# Substitutions in an antibody Fv against a Xanthomonas acetyltransferase

The surface covered by this antibody Fv was a patch of loops on an acetyltransferase from Xanthomonas campestris pv. translucens. Rich in glycine and alanine, it offered accessible backbone among hydrophobic side chains, histidines and a few charges.

Target sequence: MVGAGAIIGAHCDIAYNAWIGTAAVLEHGAKIGASAWIDAGVFVGAQAVIGSHATLGRRVDIAAGVRVGKRCTVDVRGCYRSDIAVGTHHLATLRTPVVIIDG

Starting Fv: VH: EVQLQQSGADLVKPGASVKLSCTASGFTLTILIIHWVKQRPEQGLEWIGRIISLIDLVKYDPKFQGKATITTDTSSNTAYLQLSSLTSEDTAVYYCASEIVTGNKLKFYWGQGTSVTVSS VL: DIQMTQSPASLSASVGETVTITCRASGNAFGALAWYQQKQGKSPQLLVYSASKLADGVPSRFSGSGSGTQYSLKINSLQPEDFGSYYCQHYSFRRLTFGGGTKLEIK

All structures and binding effects were computed from modelled interfaces, not measured. Binder residues are marked VH or VL, other residues belong to the target, and numbering is sequential along each chain.

## VL A29I/R95Y

Neither original residue had a steady target contact. The pair seemed to hurt predicted binding. No reliable pose emerged, and the contacts did not explain the loss.

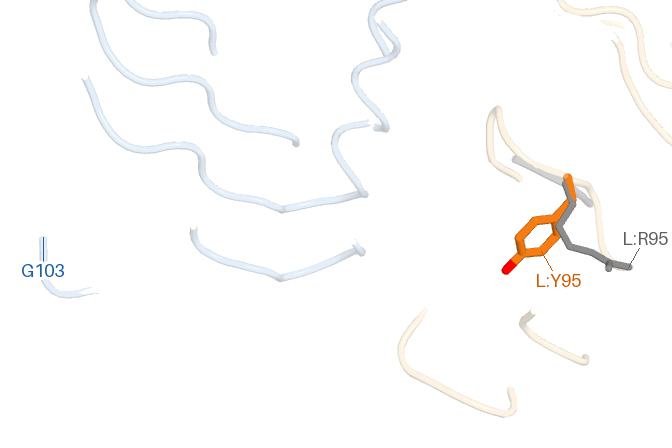
VL R95Y is shown with target G103, with the old side chain gray, the new orange and the target blue. Here and below, any dashes link polar atoms that lie close in one sampled model; the text counts only contacts that most of the models share.

## VH I52Q

VH I52, in CDR-H2, only grazed I7, V25 and F43. Glutamine made the Fv a better predicted binder and was carried forward. It hydrogen-bonded to the A23 backbone, probably a better use of the position than marginal hydrophobic contact.

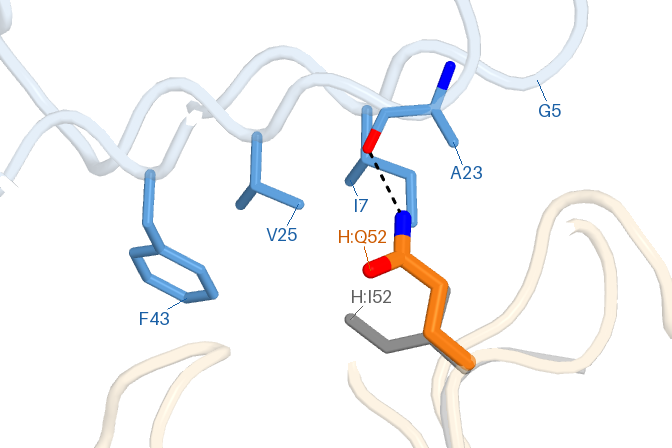
VH I52Q is shown with target I7, A23, V25 and F43.

## VH N104L/VL Y91D/VL F93L

VH N104 hydrogen-bonded to the H11 backbone, VL Y91 rested on H28, and VL F93 lay across I7, G9, V25, E27, H28 and F43. Predicted binding was far weaker than the running best's. The variant had no dependable pose; lost aromatic packing and a lost hydrogen bond were both plausible causes.

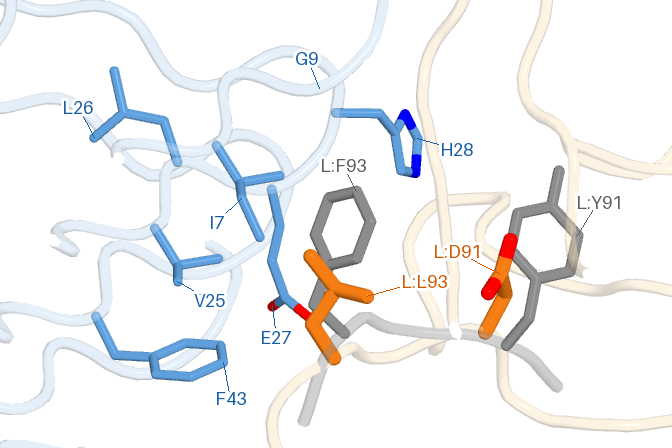
VL Y91D/F93L is shown with target I7, V25, E27 and H28.

## VH L106T/VL F93M/VL R94H

VH L106 brushed H28, VL F93 covered the patch around V25, and VL R94 touched E27 and F43 and formed a salt bridge with D61. These substitutions seemed to hurt predicted binding badly. The Fv could not be placed confidently. Histidine, short and mostly neutral, probably could not keep the salt bridge, though its effect was not isolated.

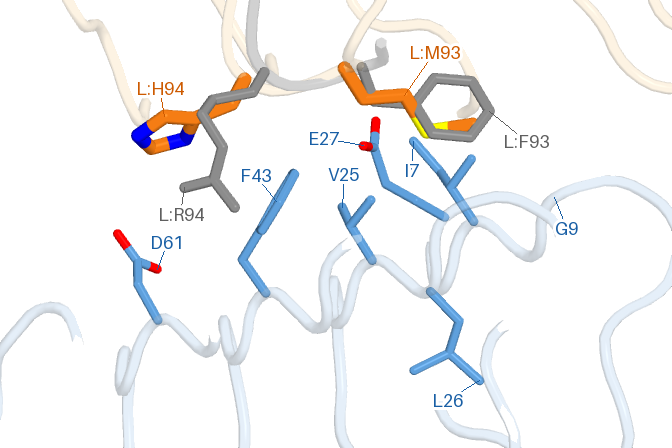
VL F93M/R94H is shown with target V25, E27, F43 and D61.

## VH I31N/L57R

VH I31 lightly touched G5 and I7, as VH L57 did R59. The pair improved predicted binding and entered the running best. VH N31 remained peripheral, whereas VH R57 hydrogen-bonded to the A23 and G41 backbones and lay against G41 and F43. VL R94 also regained a salt bridge with E27. Arginine's reach toward backbone carbonyls was the likelier explanation, but neither substitution was tested alone.

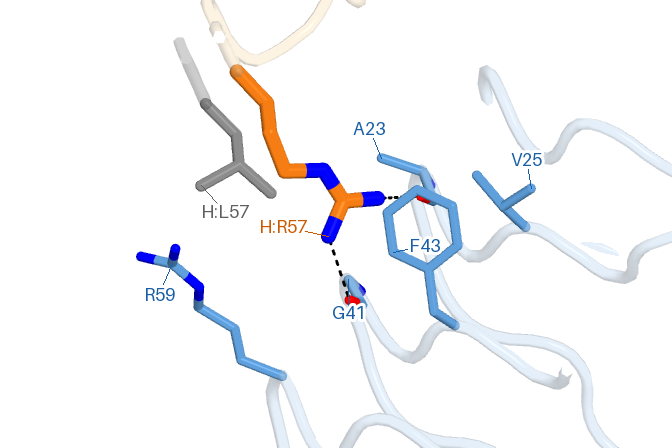
VH L57R is shown with target A23, G41, F43 and R59.

## VH I55D/VH N104M/VL F93L

VH I55 contacted A23, VH N104 held H11, and VL F93 spanned I7, G9, V25, E27 and H28. Computed binding fell far below that of the running best. No convincing pose remained. The smaller side chain at VL 93 was again suspect, as were the charge beside A23 and the missing amide near H11.

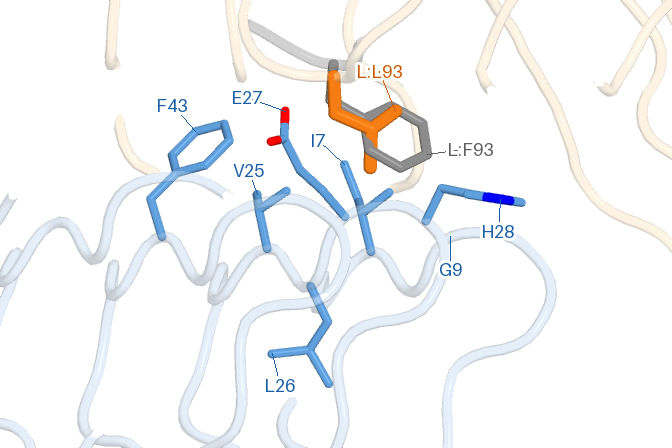
VL F93L is shown with target I7, G9, V25 and E27.

## VH L54M

VH L54 sat against G5. Methionine seemed not to matter for predicted binding and was not adopted here. It reached A4 and A23 as well, so wider contact alone was apparently insufficient.

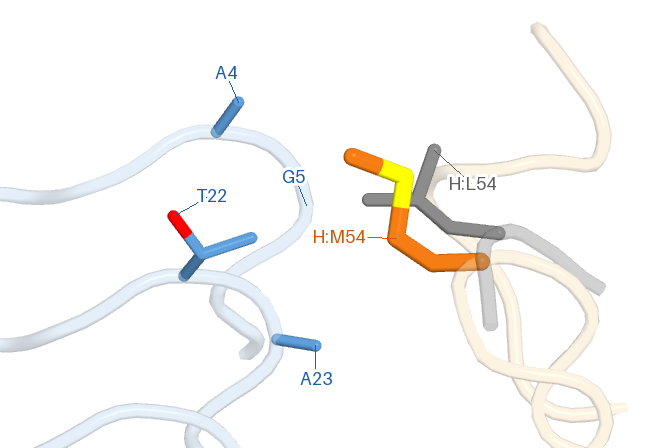
VH L54M is shown with target A4, G5 and A23.

## VL F30L/S92K

VL F30, in CDR-L1, covered Q47, A64 and G65, while VL S92 skimmed E27. The pair made a far poorer predicted binder. VL L30 gained a backbone hydrogen bond with Q47 but left G65, VL K92 met E27 without a salt bridge, and VH L106 lost its packing on H28. A flat ring may have suited this surface better, although lysine could have shared the blame.

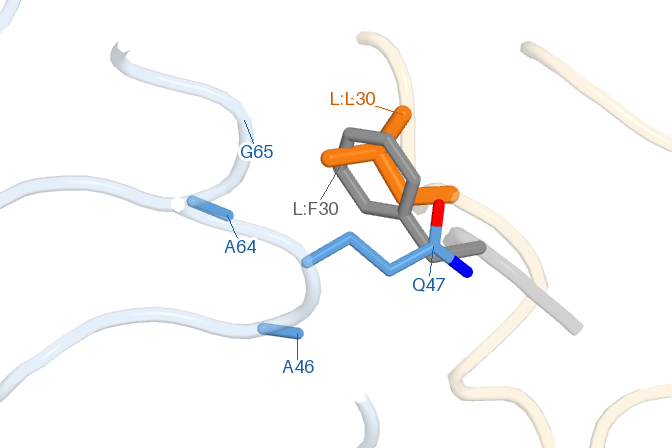
VL F30L is shown with target Q47, A64 and G65.

## VL Y91R/S92W

In CDR-L3, VL Y91 leaned on H28 and VL S92 scarcely reached E27. Modelled binding was weaker than the running best's. VL W92 packed against E27, A46 and A64, and VH gained contacts with A10 and F43. However, VL R91 hardly touched H28, and VL R94 lost its hydrogen bond to the I62 backbone. Those losses presumably outweighed the added packing.

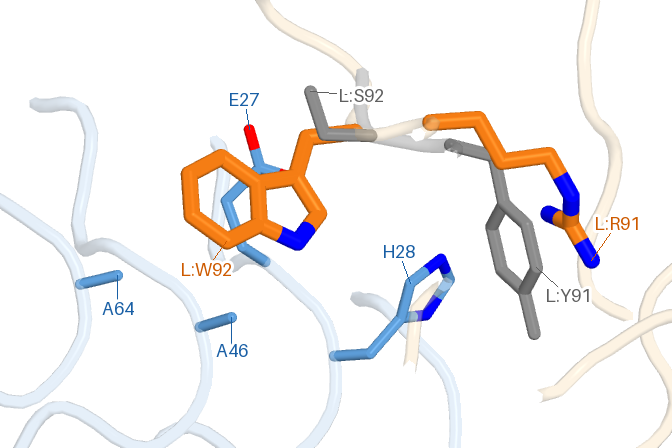
VL Y91R/S92W is shown with target E27, H28, A46 and A64.

## VH N31T/VH Q52R/VL F30T

VH N31 grazed G5 and I7, VH Q52 engaged I7 and the A23 backbone, and VL F30 covered Q47, A64 and G65. The combination appeared to hurt predicted binding. VH R52 bonded to the G5 and A23 backbones, but VH R57 lost its backbone bonds and VH I55 its packing on A23. VL T30 contacted A46 and Q47, leaving A64 and G65. Competition between the arginines or removal of the ring may have been responsible.

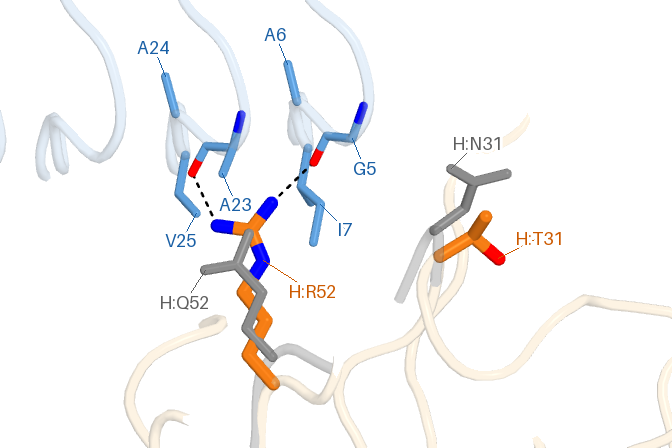
VH N31T/Q52R is shown with target G5, I7 and A23.

## VL F30Y

VL F30 lay over Q47, A64 and G65. Tyrosine gave an equivalent predicted binder, so the running best stood. It kept those contacts, suggesting that the ring mattered more than the hydroxyl. VH N104 gained a hydrogen bond to H11 without evident benefit.

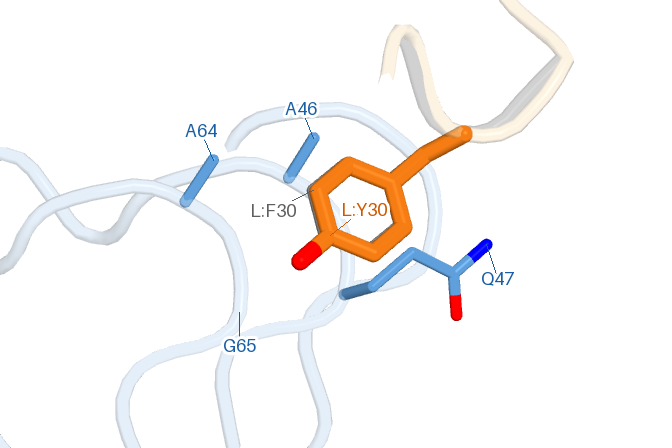
VL F30Y is shown with target Q47, A64 and G65.

## VL K53T

VL K53, in CDR-L2, made glancing contact with H11. Predicted binding was on par with the running best, which was retained. Threonine had no steady contact, implying that this edge position contributed little.

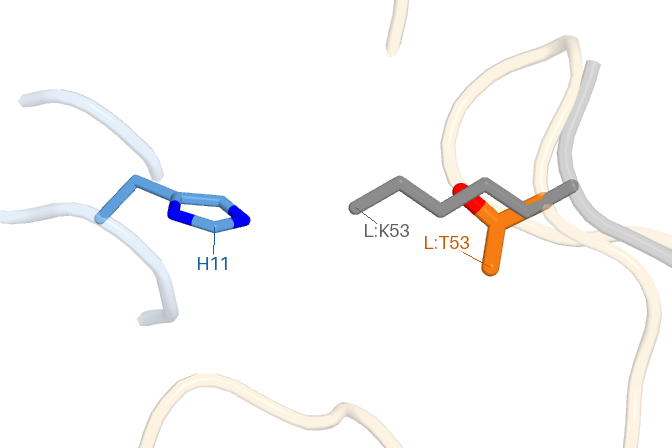
VL K53T is shown with target H11.

## VH L106I/VL F30M/VL F93E

VH L106 packed against H28, VL F30 against the patch around A64, and VL F93 against that around V25 and E27. The set seemed to damage predicted binding severely. No trustworthy pose was found. A carboxylate among hydrophobic residues and beside E27 was a likely, though unisolated, cause.

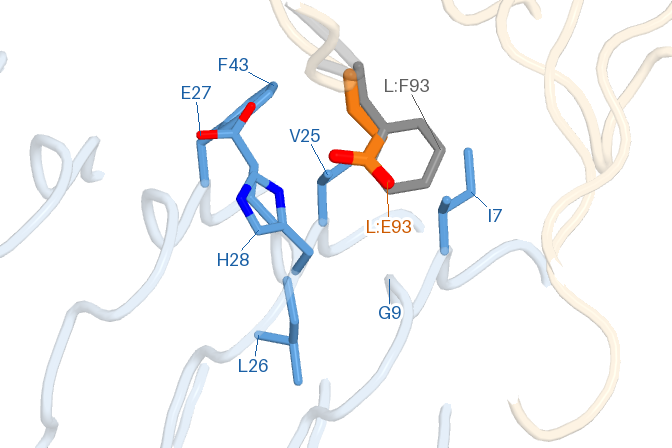
VL F93E is shown with target I7, V25 and E27.

## VH I55L

VH I55 rested on A23. Leucine left the Fv an equally good predicted binder and was not kept. It made the same contact, so side-chain branching apparently mattered little here.

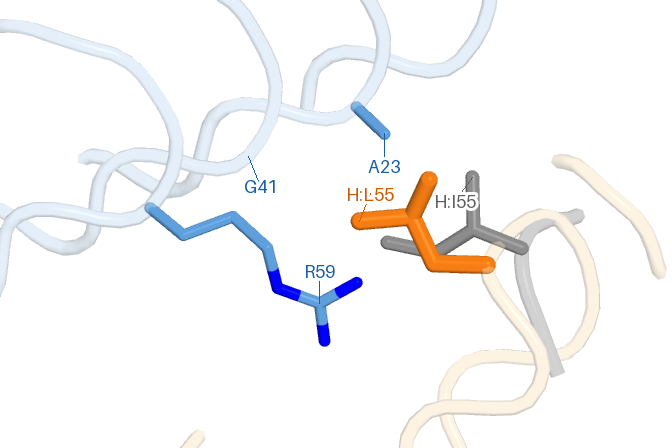
VH I55L is shown with target A23, G41 and R59.

## VH L54M/VH L106I/VL K53N

VH L54 contacted G5, VH L106 contacted H28, and VL K53 just reached H11. Predicted binding was stronger, and this variant became the running best. VH M54 added A4 and A23, VH I106 added A10, and VL N53 made no stable contact. Since VH L54M and VL K53T had each been neutral, VH I106 was a plausible contributor, but asparagine or a combined effect could not be excluded.

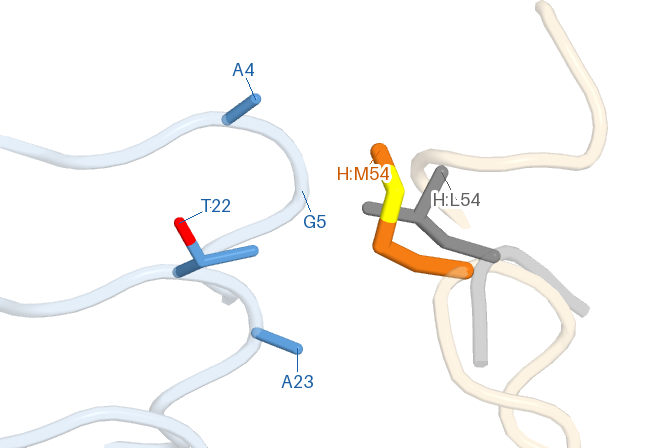
VH L54M is shown with target A4, G5, T22 and A23.

## VH M54I/VH V58I/VL F30Y

VH M54 touched A4, G5 and A23, VH V58 had no steady partner, and VL F30 covered Q47, A64 and G65. The substitutions seemed neutral for predicted binding and were dropped. VL Y30 added A46, while VH I54 lost G5, VH Q52 lost I7 and VH I58 stayed uninvolved. Small gains and losses may have cancelled.

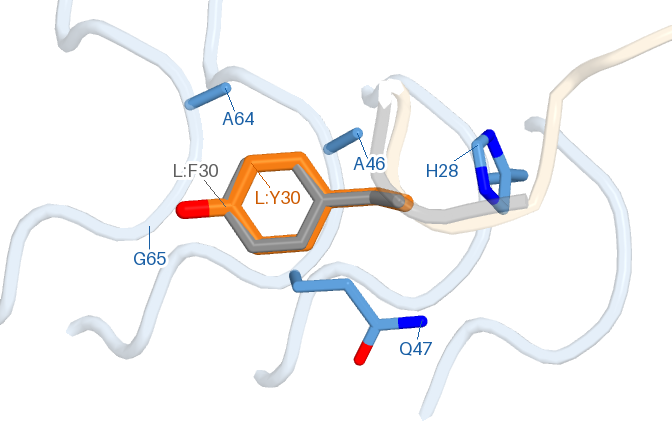
VL F30Y is shown with target A46, Q47, A64 and G65.

## VL R94G

VL R94 formed salt bridges with E27 and D61, lay against F43 and hydrogen-bonded to the I62 backbone. Relative to the running best, glycine made a far poorer predicted binder. It offered only a backbone hydrogen bond to E27. VH R57 gained a salt bridge with D61 but lost its A23 bond and G41 packing, and VH Q52 left I7. The arginine therefore probably both anchored the acidic patch and steadied the wider interface.

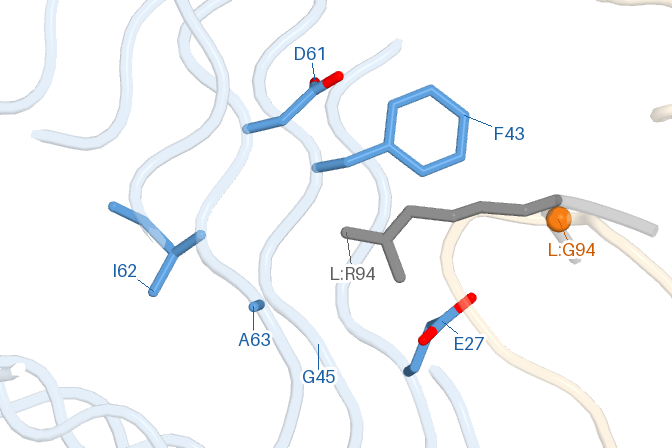
VL R94G is shown with target E27, F43, D61 and I62.

## The best design and what the target wanted

The best design carried VH I31N/I52Q/L54M/L57R/L106I and VL K53N. Its predicted binding was far better than the start's, with moderate confidence in the modelled interface.

Final Fv: VH: EVQLQQSGADLVKPGASVKLSCTASGFTLTNLIIHWVKQRPEQGLEWIGRIQSMIDRVKYDPKFQGKATITTDTSSNTAYLQLSSLTSEDTAVYYCASEIVTGNKIKFYWGQGTSVTVSS VL: DIQMTQSPASLSASVGETVTITCRASGNAFGALAWYQQKQGKSPQLLVYSASNLADGVPSRFSGSGSGTQYSLKINSLQPEDFGSYYCQHYSFRRLTFGGGTKLEIK

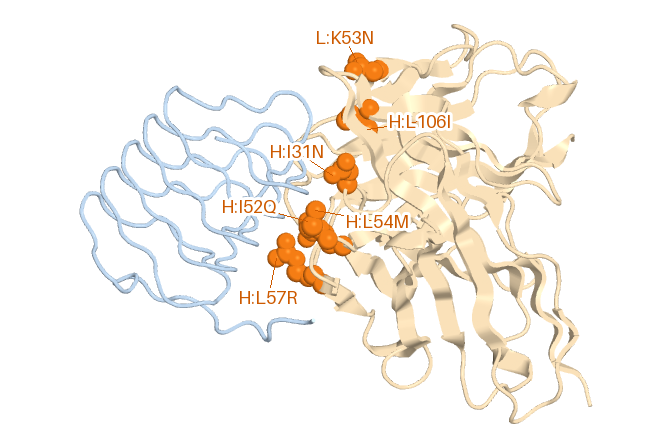
The whole complex is shown with the target pale blue, the binder pale orange and substituted side chains as orange spheres.

The predictions favored three VL anchors: arginine at 94 for E27 and D61, phenylalanine at 93 over I7 and V25, and phenylalanine or tyrosine at 30 over A64 and G65. Only the arginine's importance was isolated, although every variant replacing VL F93 fared far worse.

In VH, they favored hydrogen-bond donors facing target backbone, with glutamine at 52, arginine at 57 and asparagine at 104. Hydrophobic residues suited VH 54 and 55, while VH I106 and VL Y91 packed against H28.

They disfavored shortening VL R94, and combinations that removed the VL aromatic rings, put acids at packing positions or crowded a second arginine near VH R57.